The target is a DUF3846 domain-containing protein from Burkholderia.

Target sequence: MVEVVRVNAQRETLALEGLTEFEILRALQNAVGGYIQVLRLRDGSIMVANEDGDIRNLPYNALASGLAGDQIVGDVVVMSDAEMRKYMGD

Starting nanobody, numbered sequentially rather than by an antibody scheme: QVQLAESGGGLVQPGGSLRLSCSASGGFFVFYTMGWYRQAPGKQRELVASIAGSNVGRTNYADSVKGRFTISRDNVEKRVYLEMNNLKPEDTAVYYCNAGLVDSDYWGQGTQVTVSS

In silico complex, binder last:
Amino acid sequence: MVEVVRVNAQRETLALEGLTEFEILRALQNAVGGYIQVLRLRDGSIMVANEDGDIRNLPYNALASGLAGDQIVGDVVVMSDAEMRKYMGD
Amino acid sequence: QVQLAESGGGLVQPGGSLRLSCSASGGFFVFYTMGWYRQAPGKQRELVASIAGSNVGRTNYADSVKGRFTISRDNVEKRVYLEMNNLKPEDTAVYYCNAGLVDSDYWGQGTQVTVSS
Repeated sequence: MVEVVRVNAQRETLALEGLTEFEILRALQNAVGGYIQVLRLRDGSIMVANEDGDIRNLPYNALASGLAGDQIVGDVVVMSDAEMRKYMGD
Repeated sequence: QVQLAESGGGLVQPGGSLRLSCSASGGFFVFYTMGWYRQAPGKQRELVASIAGSNVGRTNYADSVKGRFTISRDNVEKRVYLEMNNLKPEDTAVYYCNAGLVDSDYWGQGTQVTVSS
């Protein structure tokens, strides 16, 4: 399940089924509030985060940081490896 | 699987210009950071320029090519370009197209650029 993990710890489903490549990119950018970067998590899943988060002074995301084992700021998207392959191209 | 094919290399005189092109197939092109690397004989492969996968594409350039080279991409046609101006003999190398996403890393076969009198 592809989820948005908010800085306020709210989790929301992000619906990507049936979207085109460009619509998926736009959905991910909208969820993180800007340009994206992609991080591999220890469990093999991935996290999509704002690539400019530090420069833009986005707020600390405690839940996302715990998942990543590193300091993460802003709202993020989390998905499984299988979901990454399906929605982001492999 | 992403497959990359470069073209546009050749022999050019110093001060001349070339435009390299790279076509991509497979994968969702828009998510890959695209790049041009080069390798001269006896040297390590080095980054020349990169362009992020976002719609507006953030660029990065090696200091040695800033102001002379311009990277761009066409997400519809799935192509990336390197416009090389004011070429110098030290730009002589095999130029490689690269596509990266997380732990995926794909390379083309390379195209030779030779800058010589």

All structures and binding changes described here were computed, not observed in an experiment.

Ser54→Phe, in CDR2, gave a variant predicted to bind about as tightly as the starting design, which remained the parent. The serine had only grazed the target's Leu25, Gln29 and Tyr35, while the phenylalanine rested against Leu25 and Ile36. An aromatic ring is a reasonable partner for those hydrophobic side chains, but the extra contact brought no clear benefit.

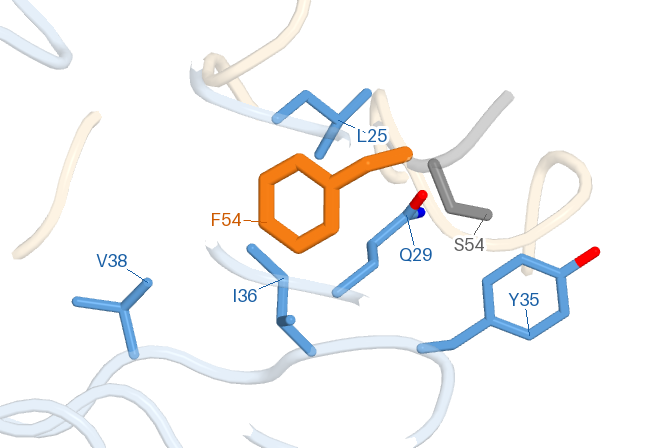
Ser54→Phe near the target's Leu25, Tyr35 and Ile36, with the old side chain in gray, the new one in orange and target residues in blue. Dashes in these pictures mark polar contacts in a single prediction; some don't hold up in repeat predictions, and the text doesn't count them.

With Ser104→Tyr in CDR3, the modelled nanobody engaged the target better, and this variant became the parent. The serine had made only glancing contact with the target's Asp90. Tyrosine hydrogen-bonded to Asp81 and lay against Met84 on a target helix, probably benefiting from a ring that can cover a nonpolar side chain while its hydroxyl reaches a carboxylate.

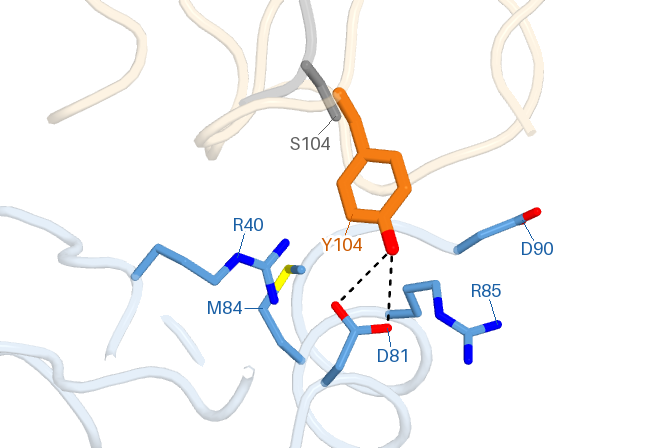
Ser104→Tyr with the target's Asp81, Met84 and Asp90.

Phe31→Tyr, in CDR1, severely hindered predicted binding and was dropped. The phenylalanine had nestled among the target's Ile24, Leu25, Leu28 and Met88, a thoroughly hydrophobic group. The variant could not be placed reliably on the target, so its contacts are unknown. A likely explanation is that this pocket had neither room nor a hydrogen-bonding partner for the added hydroxyl.

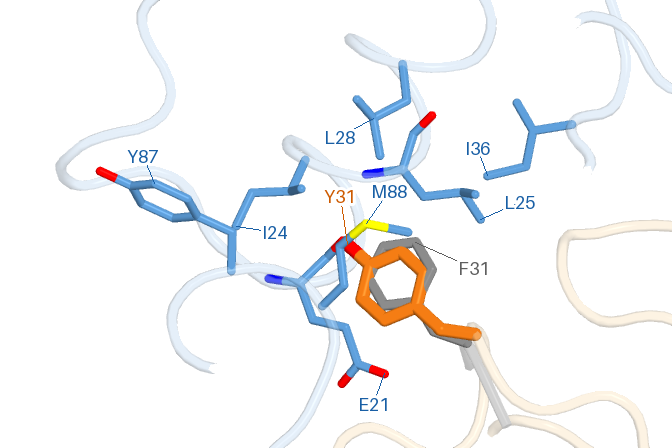
Phe31→Tyr among the target's Ile24, Leu25, Leu28 and Met88.

Next door, Val30→Pro was predicted to bind more loosely than the parent. The valine had touched the target's Glu21 and Phe22, and its backbone had hydrogen-bonded to Glu21. Here too, no trustworthy pose emerged. Proline lacks a backbone NH and restricts the shape of a loop, and either property could have disturbed the grip on Glu21.

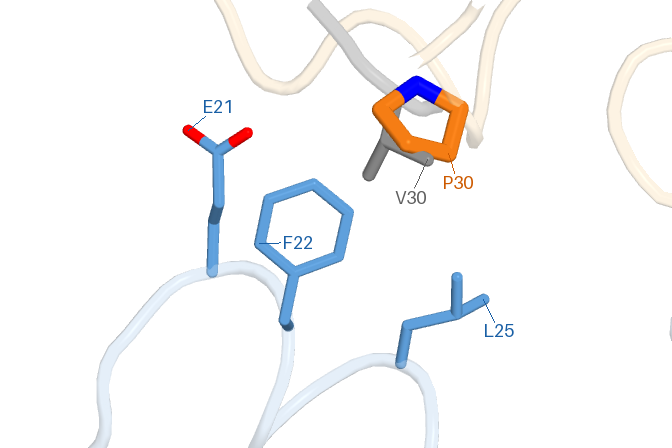
Val30→Pro beside the target's Glu21, Phe22 and Leu25.

With Arg58→Ser in CDR2, the target was expected to be held about as well as before, so the parent kept its arginine. That side chain had formed a salt bridge with the target's Glu51, whereas serine made no lasting contact. Salt bridges exposed to water often contribute little, which may be why this one was dispensable.

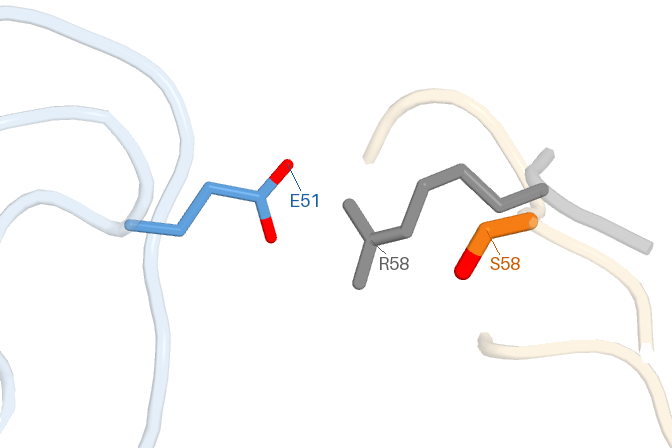
Arg58→Ser and the target's Glu51.

Phe29→Ser, in CDR1, was essentially neutral for predicted binding and was not kept. The phenylalanine had contributed through its backbone, which hydrogen-bonded to the target's Glu21. Serine bonded instead to the backbone of the target's Met88, while the binder's Phe28 lost its packing against Glu21, Tyr87 and Met88. The gains and losses may have offset each other.

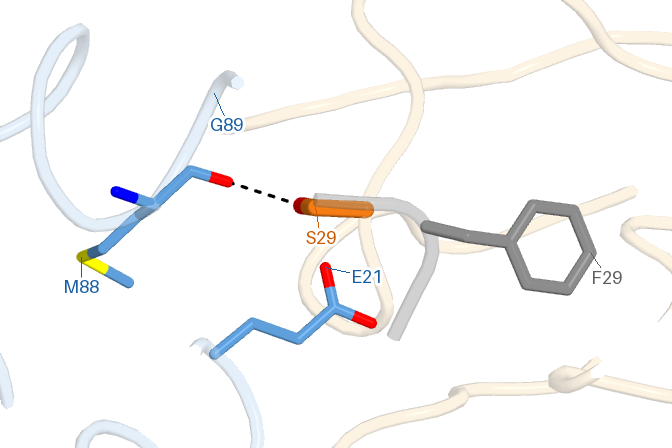
Phe29→Ser with the target's Glu21, Met88 and Gly89.

The CDR1 variant Phe28→Trp was predicted to bind much like the parent, which stayed in place. Phenylalanine had lain against the target's Glu21, Tyr87 and Met88, with a main-chain hydrogen bond to Gly89. Tryptophan kept Glu21 and Met88 and pressed against Gly89 and Asp90, but gave up Tyr87 and the hydrogen bond. The larger ring seemed merely to trade contacts.

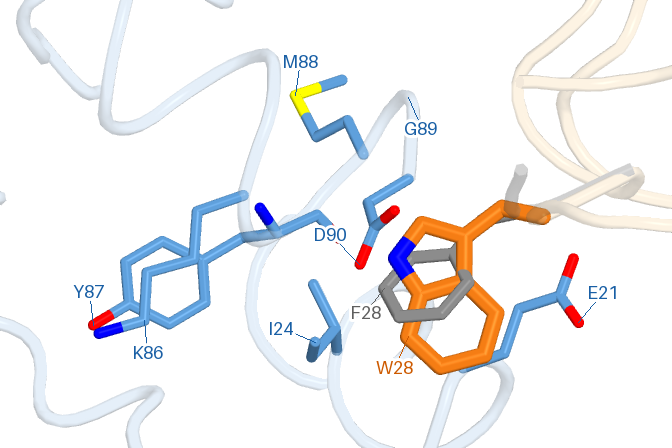
Phe28→Trp near the target's Glu21, Tyr87, Met88, Gly89 and Asp90.

With Phe28→Lys, the computed engagement was far better, and this variant became the parent. Lysine preserved the phenylalanine's contacts, including the main-chain bond to the target's Gly89. It also reached Ile24 and Asp90 and hydrogen-bonded to the backbones of Lys86 and Asp90, while the binder's Val102 picked up contact with the target's Met84.

Lysine plausibly did two jobs here. Its long carbon chain could pack as the ring had, and its amino group could donate hydrogen bonds at the end of the target's C-terminal helix, where free carbonyls and nearby acidic residues welcome a positive charge.

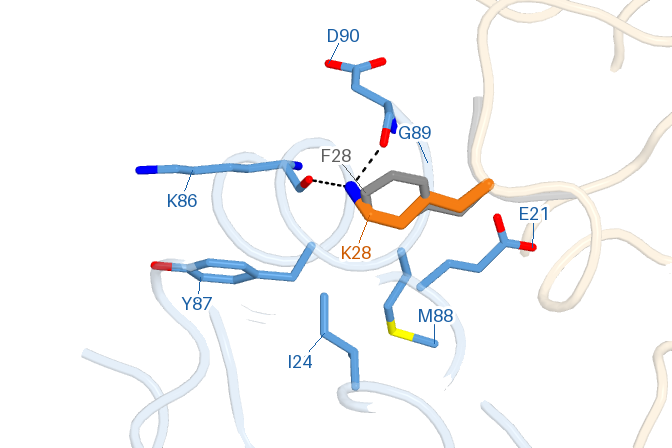
Phe28→Lys with the target's Glu21, Ile24, Lys86, Gly89 and Asp90.

Asn55→Met, in CDR2, made little difference to predicted binding and was set aside. The asparagine had touched the target's Tyr35 and hydrogen-bonded to Gln29 and the backbone of Ile36. Methionine replaced all of this with a hydrophobic contact to Leu25, suggesting that those hydrogen bonds were not essential.

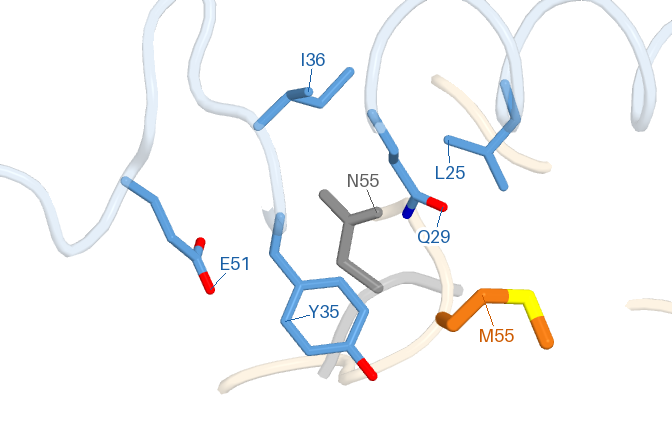
Asn55→Met near the target's Leu25, Gln29, Tyr35 and Ile36.

The reversion Tyr104→Ser was predicted to bind more loosely, so the tyrosine stayed. In this parent it had hydrogen-bonded to the target's Asp81 and packed along Asp81, Met84 and Arg85, whereas serine only brushed Arg85. The binder's Leu101 gained contact with the target's Met88, but its Asn55 lost the bond to Gln29. Tyrosine evidently still earned its place alongside Lys28.

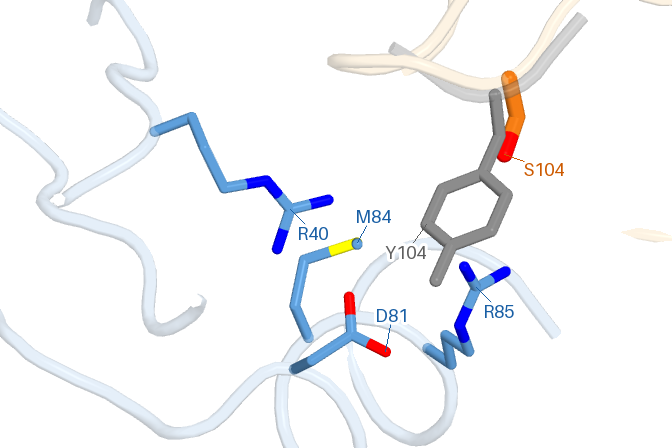
Tyr104→Ser with the target's Asp81, Met84 and Arg85.

With Asn55→Ser, the modelled target was engaged about as well as by the parent, and the mutation was not adopted. Serine kept the contact with the target's Tyr35 but lacked the asparagine's hydrogen bonds to Gln29 and Ile36. Like methionine, it suggested that this position could manage without them.

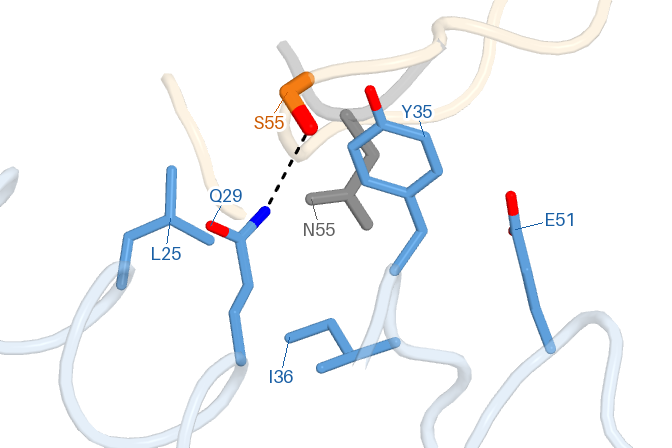
Asn55→Ser near the target's Gln29, Tyr35 and Ile36.

Lys28→Tyr was a large setback for predicted binding. Tyrosine retained much of the lysine's packing and the main-chain bond to the target's Gly89, but lost Ile24 and the hydrogen bonds to the backbones of Lys86 and Asp90. Some CDR2 contacts shifted too. Together with phenylalanine and tryptophan, it implied that an aromatic ring could not substitute for lysine's flexible reach and charged tip.

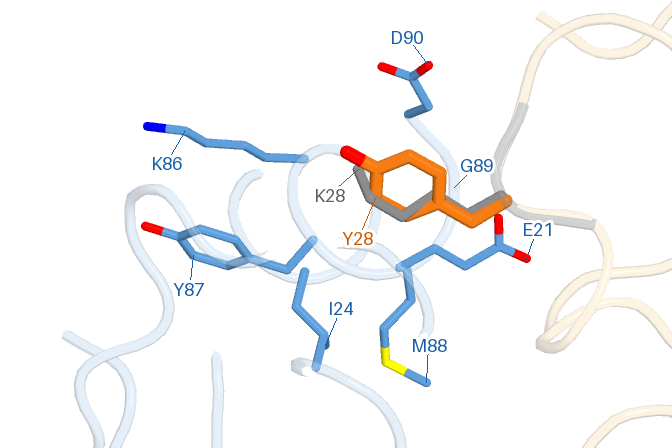
Lys28→Tyr with the target's Ile24, Lys86, Gly89 and Asp90.

Lys28→Asn was also predicted to bind more loosely, though by a smaller margin, and the parent kept its lysine. Asparagine held on to the target's Glu21, Gly89 and Asp90 and hydrogen-bonded to the backbone of Tyr87. It lacked lysine's packing against Ile24, Tyr87 and Met88 and its bonds to Lys86 and Asp90. A short, neutral donor apparently did only part of the job.

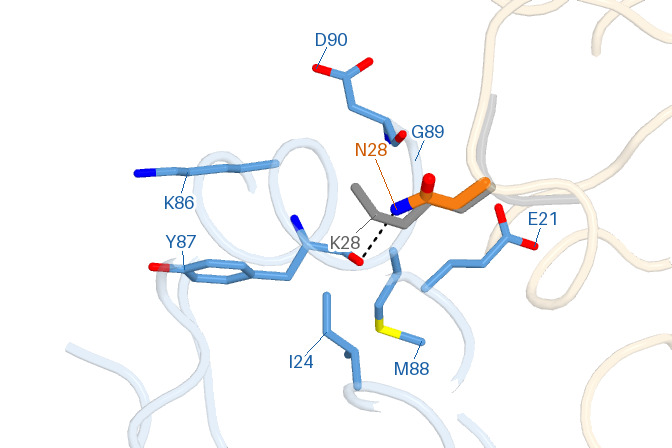
Lys28→Asn near the target's Glu21, Tyr87, Gly89 and Asp90.

With Tyr104→Lys, predicted engagement was worse than the parent's, and the variant was discarded. The tyrosine's bond to the target's Asp81 and its packing along the helix disappeared, as did the contact between the binder's Val102 and the target's Met84. Although Asp81 might look like an inviting partner, the lysine ended up near the target's Arg85, where repulsion probably added to the cost of losing the ring.

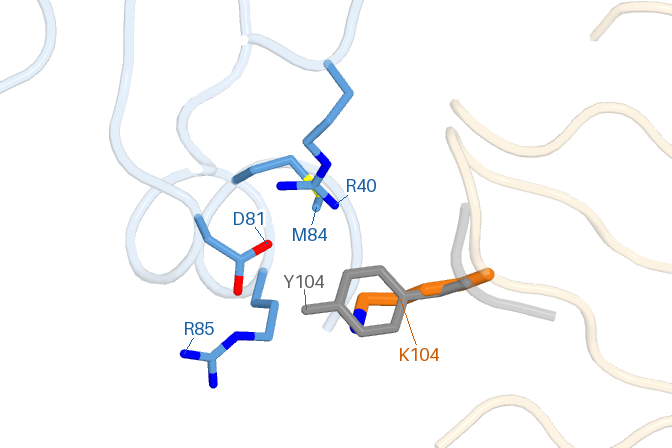
Tyr104→Lys with the target's Asp81, Met84 and Arg85.

Ser54→Asn helped predicted binding and was carried into the new parent. Where serine had just skimmed the target's Leu25, asparagine sat against Ile36. Meanwhile the binder's Asn55 lost its hydrogen bonds to Gln29 and the Ile36 backbone. These contacts do not fully explain the gain, since phenylalanine at position 54 had also reached Ile36, in the starting design, without helping.

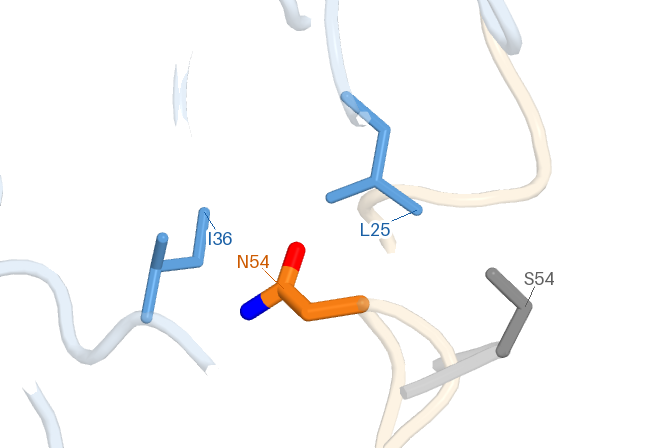
Ser54→Asn near the target's Leu25 and Ile36, with the old binder laid onto the new pose.

Gly57→Arg, in CDR2, was predicted to bind about as tightly as the parent and was not retained. Neither residue made a persistent contact with the target. The binder's Asn54 gained contact with the target's Tyr35 and hydrogen bonds to Gln29 and the Ile36 backbone, while Val56 and Val102 lost their hold on the target's Tyr35 and Met84, respectively. The rearrangement brought no clear net change.

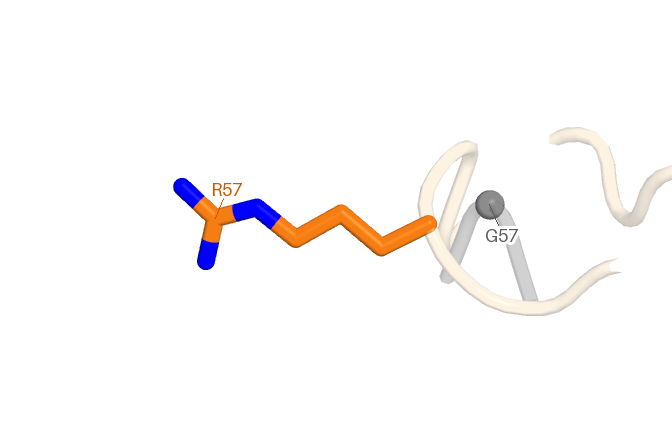
Gly57→Arg, with the old binder laid onto the new pose and no target residue close enough to be drawn.

With Asn54→Gly, the model had the target engaged less well, so asparagine stayed. Glycine gave up the contact with the target's Ile36 and hardly reached Leu25. In the binder's CDR3, Leu101 gained the target's Met88 while Val102 lost Met84. Removing the side chain may also have loosened CDR2, which would fit a preference for asparagine that packing alone did not explain.

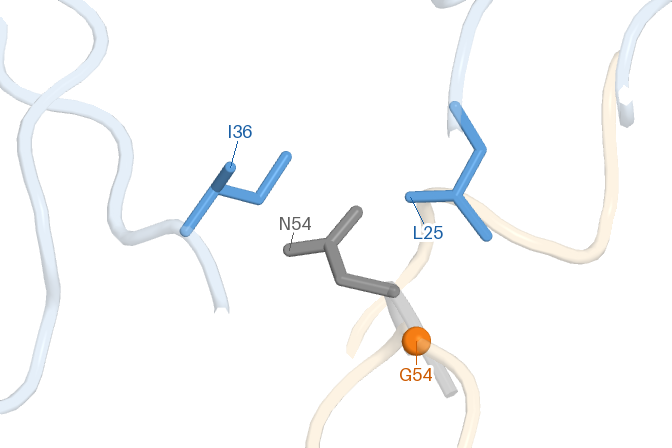
Asn54→Gly near the target's Leu25 and Ile36.

Asn55→Asp hindered predicted binding and was rejected. In this parent the asparagine had rested on the target's Leu25, and aspartate moved to Tyr35 instead. New contacts from the binder's Arg58 and Leu101 did not make up the difference. Because uncharged methionine and serine had been tolerated in an earlier parent, the negative charge is the likeliest culprit on this acidic target, although the contacts showed no specific repulsion.

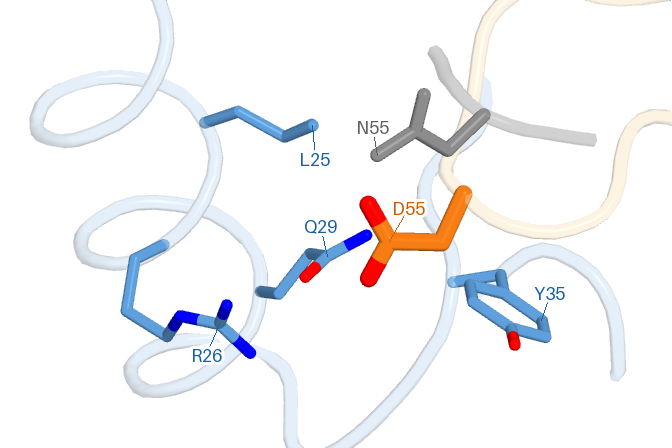
Asn55→Asp with the target's Leu25, Gln29 and Tyr35.

Val30→Met was predicted to bind much as the parent did and was not taken up. Methionine preserved the backbone hydrogen bond to the target's Glu21 and the packing against Glu21 and Phe22. It added Leu25, but the binder's Phe31 lost touch with the target's Leu28. Read alongside proline, this suggested that the backbone at position 30 mattered more than the size of its hydrophobic side chain.

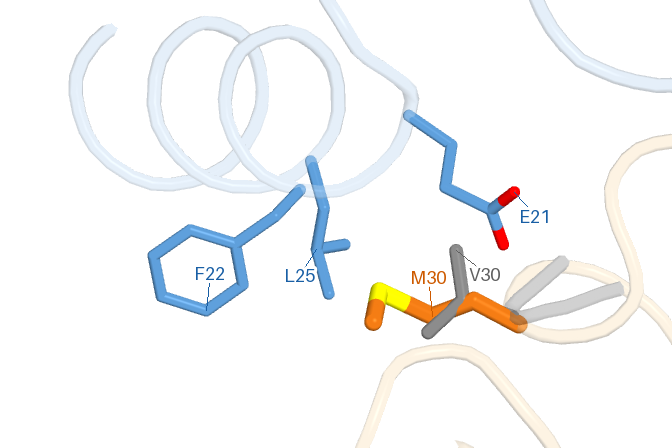
Val30→Met beside the target's Glu21, Phe22 and Leu25.

The best design overall carried Phe28→Lys/Ser54→Asn/Ser104→Tyr. It was predicted to bind far better than the starting nanobody, with a confidently modelled interface.

Final sequence: QVQLAESGGGLVQPGGSLRLSCSASGGKFVFYTMGWYRQAPGKQRELVASIAGNNVGRTNYADSVKGRFTISRDNVEKRVYLEMNNLKPEDTAVYYCNAGLVDYDYWGQGTQVTVSS

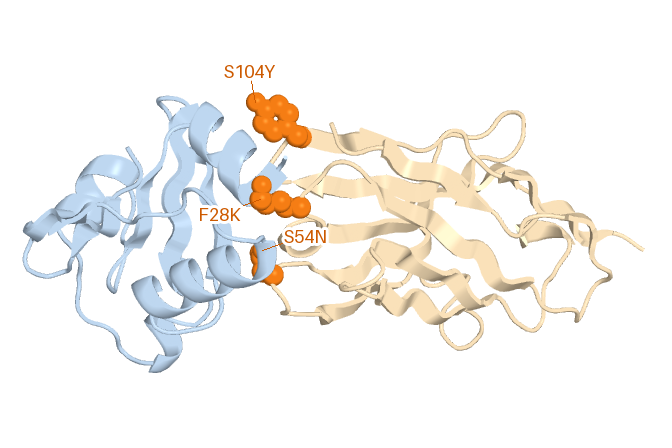
The final complex, with the target in pale blue, the binder in pale orange and the side chains that differ from the start as orange spheres.

For this target, the predictions favor an interface anchored by CDR1. Binder position 28 did best with lysine, which combined packing with hydrogen bonds to the backbones of the target's Lys86 and Asp90, and neither aromatic rings nor asparagine matched it. Position 31 called for a nonpolar ring, phenylalanine, among the target's Ile24, Leu25, Leu28 and Met88. Position 30 accepted valine or methionine, both with a backbone bond to the target's Glu21.

In CDR3, the predictions favor tyrosine at 104, lying along the target's Met84 and Arg85 and bonding to Asp81. The binder's Val102 sat against the target's Val38, Arg40, Ile46 and Met84, and its Asp103 paired with Arg40, though neither was tested by mutation. In CDR2, asparagine was preferred at 54, beside the target's Ile36, while 55 tolerated the uncharged residues tried. Positions 29, 57 and 58 each accepted a very different side chain with little effect.

The modelled results argue against a hydroxyl on the ring at 31, proline at 30, glycine at 54, a negative charge at 55, and serine or lysine at 104. They also give little reason to add bulk for its own sake, since larger hydrophobic residues at 28, 30, 54 and 55 made new contacts without improving predicted binding.